# A nanobody along the strand edge of citrate lyase acyl carrier protein

The surface covered in this design run was the edge of a beta strand and the helix beside it, on the citrate lyase acyl carrier protein from Spirochaetota. It offered exposed backbone, a strip of hydrophobic side chains and several charges around the rim. All structures and binding outcomes here came from a structure prediction model, and none was measured.

The target sequence: MEFIKSEAGSLESSDCLVSVEPSENFILEIVSTVDKQFHELIINDIKSTIEKFKNQHGISELPLKVKIEDRGALSFALKARVMTALSRSIKR

The starting nanobody: QVQLQESGGGLVQAGGSLRLSCVASGRITSHAEMVWFRQAPGKERKFVAAIRENIIILAESVKGRFTISRDNAKNTVHLQMNSLKPEDTAVYYCHSYDKGTGTPYWGKGTQVTVSS

Predicted complex (target, then binder):
């Protein structure tokens, strides 16, 4: 399966911008606007969404860099933006 | 016993670059989160960047300018600081904790001064 650059979401208040690009190894980069004590919650939301995507497409390795620039997105919105960006990254 | 030692600080003009290093001694697990904080005079310590495994977290104020990386062979974490601004002036601290005991460890800090 081949991947291309993609993104979803925005840098508007209460949203997040998710950017995806091909990479040799999986990398997750988060630009945080919240206190460090909340980072684990954000990471878990992203990880669960990535695992759901991998299961849906039968992928064991994800050669992508995923970057999230958060602007206070609710958990639902964060997960939706991550899934959308990943889906858009599949070359057709 | 875990000791953390920062290095690479100094005086630099705005727009310049510095590379900080944090060397850990003693027992640190390969899964330990390594964190950079900074503290300006009279201010609280603020989060700058963290790394664990393949996850990187950056504060908004440093996105696009700072990069964090890890050299597991040397038990060292690096903070590459580019496009430095006077507001980046602070003492930079390396932080981790002993997962077994929950004890936090802090380095002594390295001064970064950015002149206009």
């Amino acid at each position: 399966m081949e991947f291309i650059k993609s993104e979803a979401g925005s840098l508007e208040s209460s949203d997040c911008l998710v950017s995806v690009e091909p990479s040799e190894n999986f990398i997750l980069e988060i630009v945080s606007t919240v206190d460090k004590q909340f980072h684990e919650l954000i990471i878990n939301d992203i990880k669960s969404t990535i695992e759901k995507f991998k299961n849906q497409h039968g992928i064991s390795e994800l050669p992508l860099k995923v970057k999230i620039e958060d602007r206070g997105a609710l958990s639902f919105a964060l997960k939706a933006r991550v899934m959308t960006a990943l889906s858009r990254s599949i070359k057709r | 016993q875990v000791q953390l030692q920062e290095s690479g600080g100094g005086l630099v003009q705005a727009g310049g670059s510095l590379r900080l290093s944090c060397v850990a001694s003693g027992r640190i697990t390969s899964h330990a989160e390594m964190v950079w904080f900074r503290q300006a005079p009279g201010k609280e310590r603020k989060f700058v960047a963290a790394i664990r495994e393949n996850i990187i977290i950056l504060a908004e104020s440093v996105k696009g300018r700072f990069t964090i990386s890890r050299d597991n062979a040397k038990n060292t974490v690096h903070l590459q600081m580019n496009s430095l601004k006077p507001e980046d002036t602070a003492v930079y601290y390396c932080h981790s904790y002993d997962k077994g005991t929950g004890t936090p460890y802090w380095g002594k800090g390295t001064q970064v001064t950015v002149s206009s």

Residues are numbered sequentially along each chain, without an antibody numbering scheme. At the start, the binder's CDR2 paired backbone to backbone with the target's L28, I30 and S32, while its I55 and I57 rested on the hydrophobic strip. Salt bridges linked the binder's E33, R52, E60 and K63 to the target's K36, E40, R71 and E69, respectively.

A script chose the substitutions, all in the binder. Each step was compared with the working design, meaning the best one so far.

## CDR3 and the CDR2 strand

Step 1 was G100E, at a CDR3 glycine with no steady hold on the target. The variant was expected to be a stronger binder and became the working design. The glutamate made no lasting contact either, so the contacts did not explain the gain.

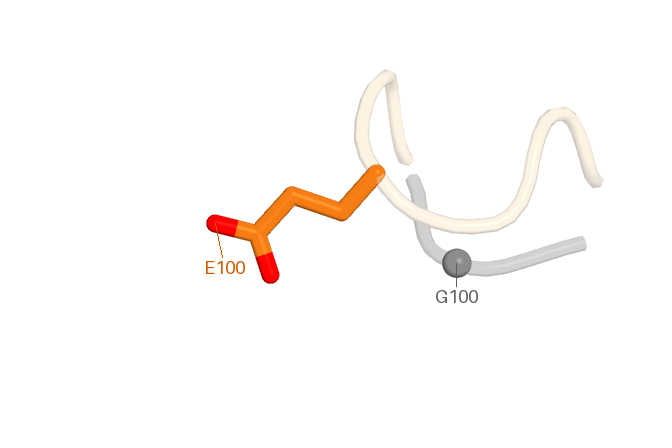
G100E, with the old binder laid onto the new pose, the old residue in gray and the new in orange; target residues, blue in these close-ups, are too distant to appear. Only one of the repeated predictions is pictured each time, with dashes for its possible hydrogen bonds; some don't hold up in repeat predictions, and the text doesn't count them.

Step 2 made R52Y+N54I+I57Y in CDR2. R52 had formed the salt bridge to the target's E40, N54 had touched F26 and hydrogen-bonded to the backbone of F26 and L28, and I57 had rested on I30, H39 and I43. A far weaker binder was expected, and the variant was dropped. It could not be placed reliably on the target. Lost charge pairing or crowding by the tyrosines could have been responsible, but the effects could not be separated.

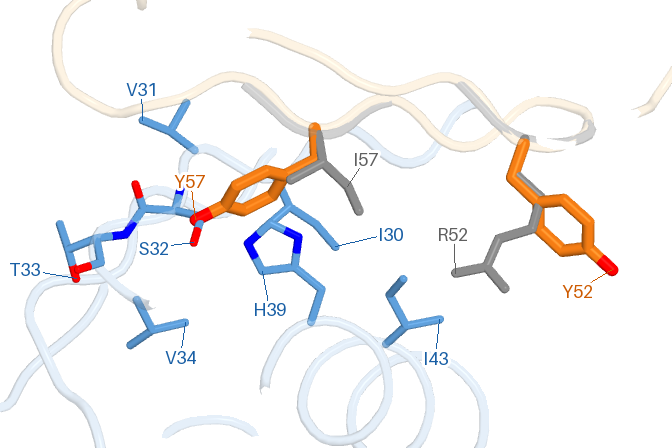
I57Y and R52Y laid onto the earlier pose, beside target residues I30 to V34, H39 and I43.

Step 3 tried N54Q alone, lengthening the side chain that hydrogen-bonded to the backbone of the target's F26. This was expected to be a weaker binder and was not kept. Glutamine still touched F26 and preserved the backbone pairing with L28, but the bond to F26 disappeared, perhaps because the amide now reached too far.

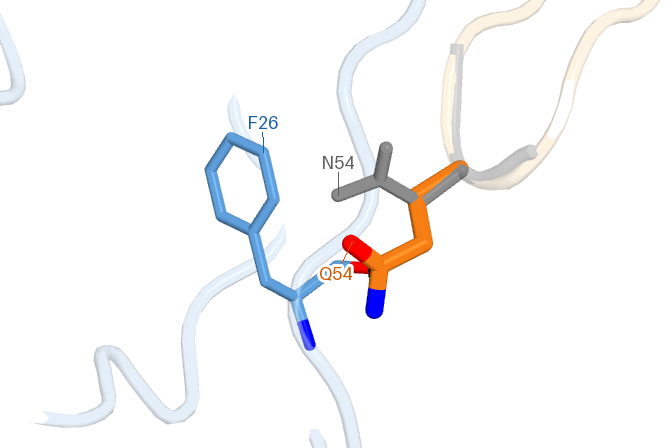
N54Q next to the target's F26.

Step 4 combined E33M+I56L+L58Y. In CDR1, E33 had paired with the target's K36. In CDR2, I56 and L58 had both leaned on the target's E29 while their backbones bonded to its strand. The combination was expected to be a stronger binder, and all three substitutions were carried forward.

L56 and Y58 kept the same contacts as their predecessors, while M33 gave up the salt bridge and only grazed the target's E40 and I43. That bridge was apparently dispensable here, although no single substitution could be credited with the gain.

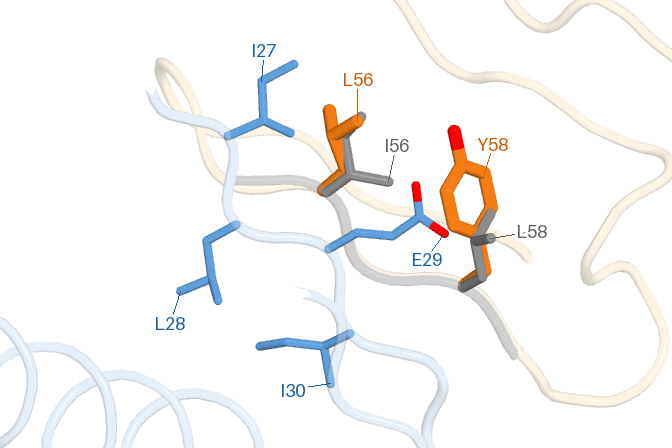
L58Y and I56L along target residues I27, L28, E29 and I30.

Step 5 repeated N54Q on this new background, where the asparagine still touched the target's F26 and bonded to the backbone of F26 and L28. This time the variant was expected to bind about as well as the working design, which stayed in place. The bond to F26 vanished again, as did the backbone bond from the binder's E60 to the target's S32. The cost of glutamine seemed to depend on the surrounding sequence.

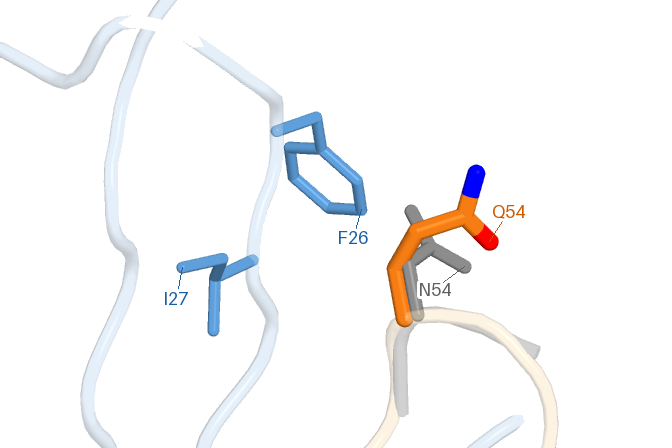
N54Q beside the target's F26 and I27.

Step 6 rewrote the middle of the paired strand with L56G+I57L+Y58W. L56 and Y58 had supplied backbone bonds and flanked the target's E29, and I57 had sat against I30 and H39. The result was expected to be a much weaker binder and was discarded. No dependable pose emerged. Glycine makes a strand more flexible and tryptophan needs more room, but either explanation remained a guess.

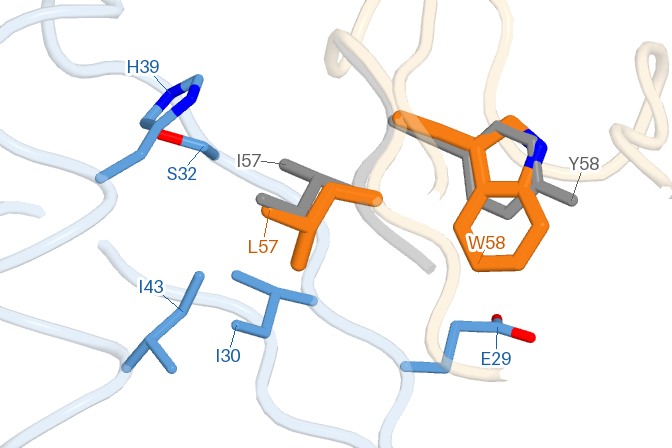
I57L and Y58W laid onto the earlier pose, with the target's E29, I30, S32, H39 and I43.

## Around the target's helix

Step 7 introduced T103P in CDR3, where the threonine had no stable contact with the target. With a stronger binder expected, this became the working design. The proline stayed clear of the target too, but the binder's H95 now hydrogen-bonded to the target's K36, and its Y97 lay against K36 and hydrogen-bonded to E40. Proline restricts the backbone, so it may have steadied the loop in a shape that faced the helix.

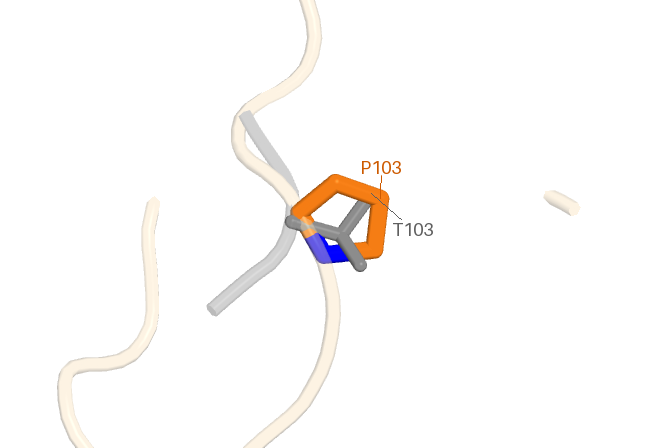
T103P, with no target residue close enough to be drawn.

Step 8 was R52N+L56F+Y97W. R52 and Y97 had both engaged the target's E40, Y97 had also touched K36, and L56 had rested on E29. This variant was expected to be a far weaker binder and was set aside.

N52 had no steady partner, W97 touched the target's E40 without a hydrogen bond, and F56 lay on I27 instead of E29. The binder's I57 gained contact with the target's I43, while its F37 lost contact with K36. Leaving the acidic E40 without its polar partners was a plausible cause, though the substitutions were not tested singly.

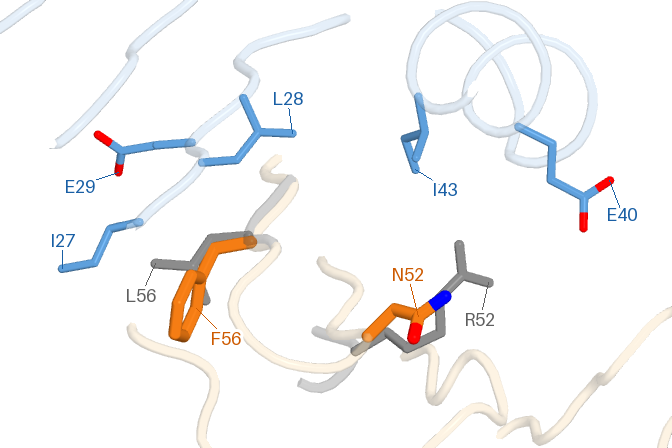
L56F and R52N with the target's I27, L28, E29, E40 and I43.

Step 9 brought I55T+I57L+Y97L. I55 had covered the target's L28 and I43, I57 had covered I30 and H39, and Y97 had met K36 and E40. Again the expectation was a much weaker binder, and the working design stood.

T55 and L57 still reached the hydrophobic strip, but L97 had no hydroxyl to offer the target's E40. Hydrogen bonds from the binder's E60 to S32 and from its H95 to K36 also went. A poorer hydrophobic fit and the missing bonds may both have contributed.

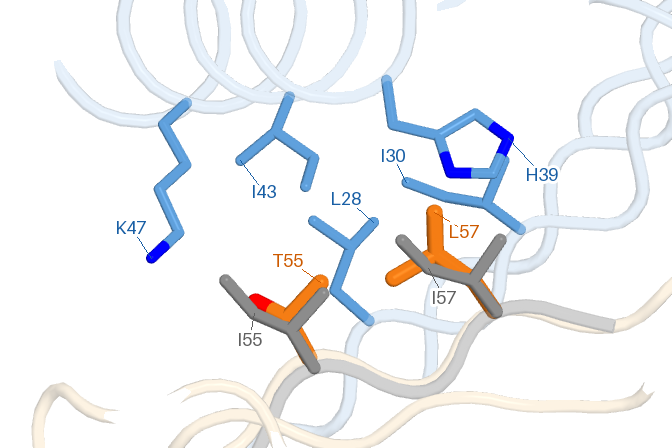
I57L and I55T with the target's L28, I30, H39, I43 and K47.

Step 10 tested L56H, replacing the leucine that lay on the target's E29 and paired with L28 and I30. The histidine variant was expected to be a weaker binder and was not adopted. The backbone bonds survived, but the contact with E29 did not. Leucine probably fitted the nonpolar stem of that glutamate better than a polar ring could.

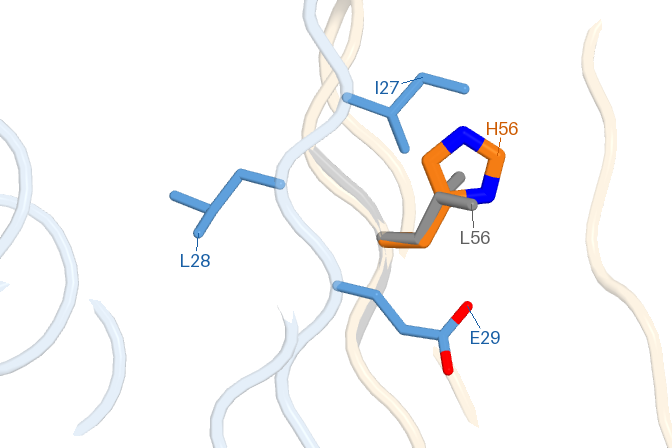
L56H beside the target's I27, L28 and E29.

Step 11, R52I, changed only the arginine that paired with the target's E40. It was expected to yield a far weaker binder and was rejected. Isoleucine found no lasting contact, the binder's Y97 let go of the target's K36 and E40, and its L56 lost E29. A new salt bridge from the binder's K99 to E40 did not compensate, nor did contact between I57 and the target's I43. The placement of the positive charge therefore seemed to matter.

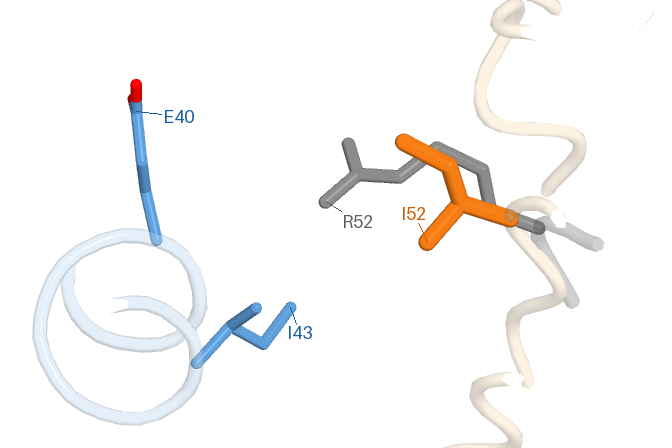
R52I near the target's E40 and I43.

Step 12 put glycine in place of the same E40-pairing arginine, R52G. This too was expected to be a much weaker binder and was left behind. G52 made no steady contact, and the binder's H95 and Y97 lost their hydrogen bonds to the helix, although its F47 picked up the target's K36. Since both a branched side chain and none at all fared badly, the missing arginine was the likely common cause.

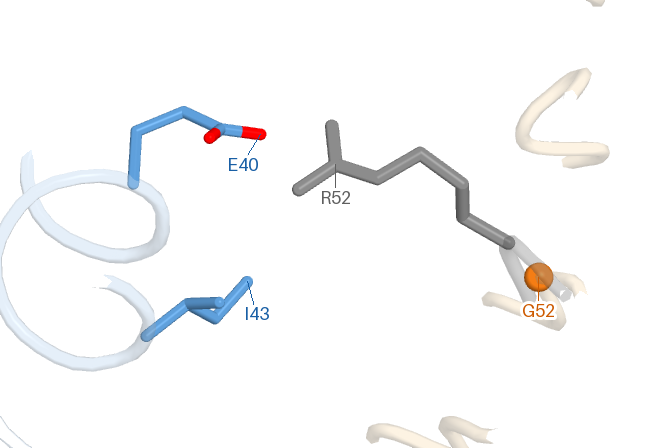
R52G near the target's E40 and I43.

Step 13 made V35Q in CDR1. The valine had touched the target's K36 at the start but by now had no consistent contact. The variant was expected to be a stronger binder and took over as the working design. Glutamine made no steady contact either, and the binder's H95 and Y97 both lost touch with K36. The contacts gave no explanation for the improvement.

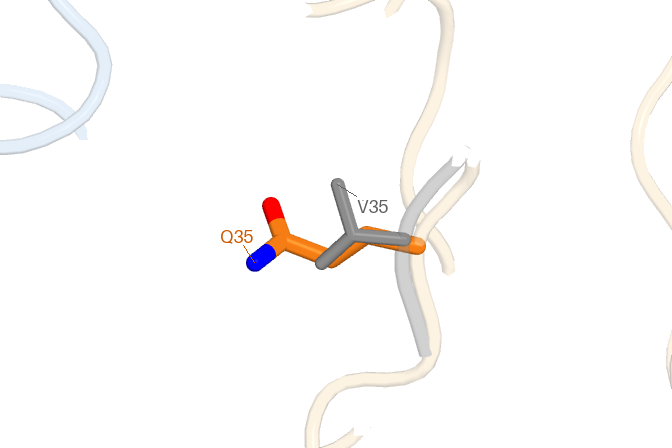
V35Q, with no target residue near enough to be shown.

## Along the strand pairing

Step 14 was N54R, at the CDR2 residue that by now touched the target's F26 and paired with the backbone of L28. A far weaker binder was expected, so asparagine stayed. Arginine kept those contacts and also reached the target's N25, but the binder's Y97 lost its bond to E40. Together with the glutamine results, this suggested that extra length brought no benefit here.

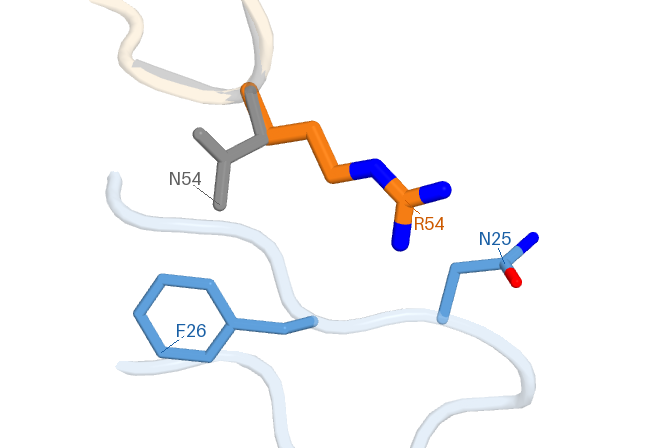
N54R with the target's N25 and F26.

Step 15 tried L56P, where leucine rested on the target's E29 and its backbone bonded to L28 and I30. The variant was expected to be a much weaker binder and was dropped. Its position on the target became uncertain. Proline lacks a backbone amide hydrogen and fits poorly within a strand, so it probably disrupted the pairing.

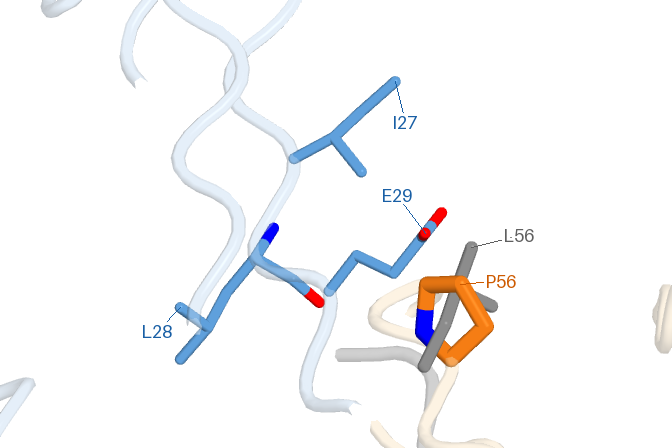
L56P laid onto the earlier pose, beside the target's I27, L28 and E29.

Step 16 combined I57V+Y58K+A59L. I57 had contacted the target's I30 and H39, Y58 had lain on E29 while pairing with I30 and S32, and A59 had only brushed V31 and S32. These changes were expected to make a far weaker binder, and none was kept.

K58 formed a salt bridge with the target's E29, L59 reached T33 and D35, and V57 exchanged H39 for F38. The binder's E60 also gained the target's T33, but its F37 lost K36 and its Y97 lost E40. The new contacts may have come at the expense of the fit against the helix.

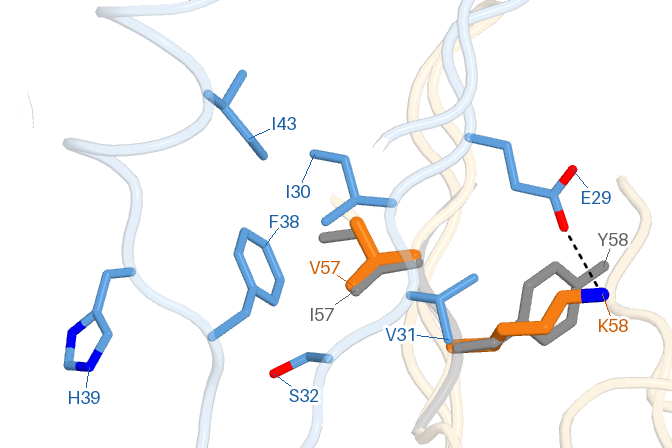
Y58K and I57V with target residues E29 to S32, F38, H39 and I43.

Step 17 made L56Q, again replacing the leucine that sat on the target's E29. The expectation was a much weaker binder, and leucine remained. As with histidine, the backbone pairing held while the E29 contact disappeared. The binder's Y97 also lost its bond to the target's E40. This supported the inference that position 56 needed an aliphatic side chain as well as its backbone bonds.

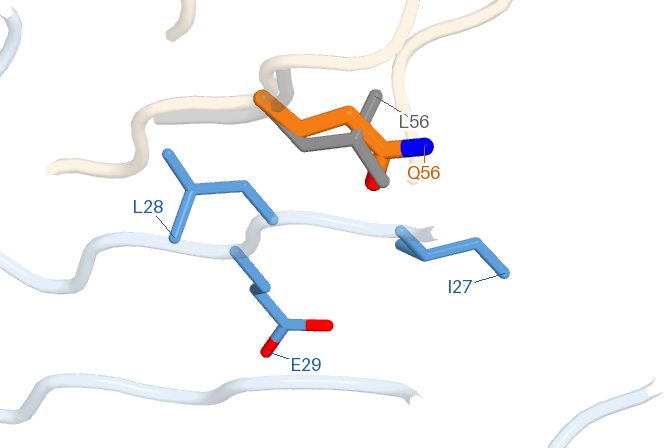
L56Q alongside the target's I27, L28 and E29.

Step 18, I57T, altered the isoleucine lying on the target's I30 and H39. This was expected to be a far weaker binder and was not retained. Threonine kept H39 but no longer reached I30. The binder's Q35 gained a hydrogen bond to the target's K36 and its E60 touched T33, but the bonds from E60 to S32 and from Y97 to E40 were lost. A smaller, polar side chain probably covered the hydrophobic strip poorly.

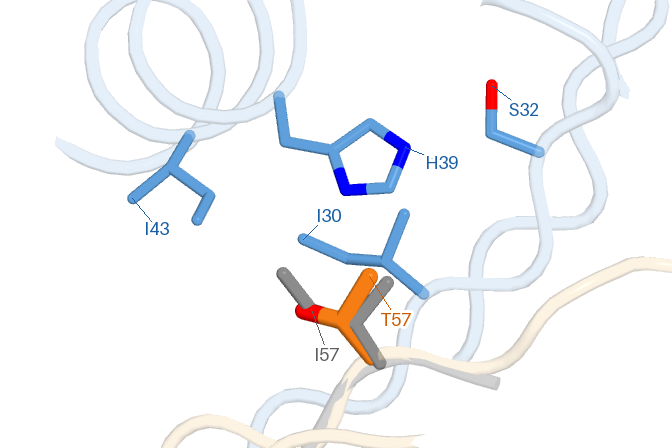
I57T with the target's I30, S32, H39 and I43.

## The assembled interface

The best design was the one from step 13, carrying E33M+V35Q+I56L+L58Y+G100E+T103P. It was expected to be a far stronger binder than the starting nanobody, and its interface was predicted with confidence.

Its sequence: QVQLQESGGGLVQAGGSLRLSCVASGRITSHAMMQWFRQAPGKERKFVAAIRENILIYAESVKGRFTISRDNAKNTVHLQMNSLKPEDTAVYYCHSYDKETGPPYWGKGTQVTVSS

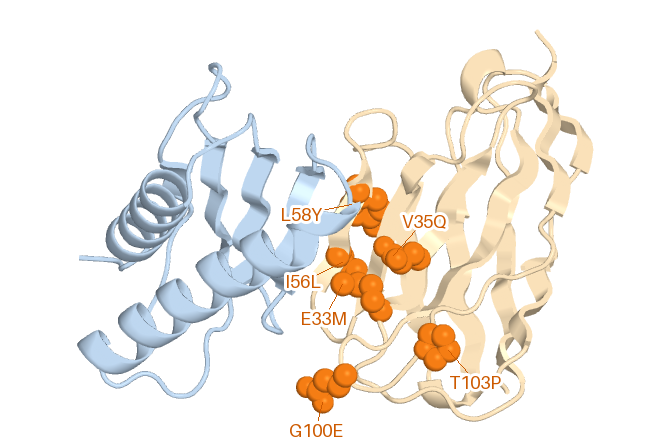
The final complex, with the target in pale blue, the binder in pale orange and the side chains that differ from the start as orange spheres.

## What the target wants from a binder

The predictions favored a CDR2 strand paired with the backbone of the target's L28, I30 and S32. Along it, they favored a compact asparagine at binder position 54, leucine or isoleucine at 56 against the target's E29, and isoleucine at 57 over I30 and H39. The binder's I55 covered L28 and I43, and its Y58 lay on E29, though neither position was varied alone.

On the helix, the clearest preference was for arginine at binder position 52 facing the target's E40, supported by a hydrogen bond from the binder's Y97. The framework completed the interface, with F37 and F47 on the target's K36 and H39, and E60 and K63 paired with its R71 and E69. None of those framework residues was substituted.

The predictions disfavored removing R52, putting arginine at 54, proline or polar residues at 56, and threonine at 57. Extra salt bridges did not rescue variants that lost established contacts. The single substitutions that improved predicted binding, G100E, T103P and V35Q, all lay at positions without steady target contact, so they favored preserving the CDR2 core and exploring the residues around it.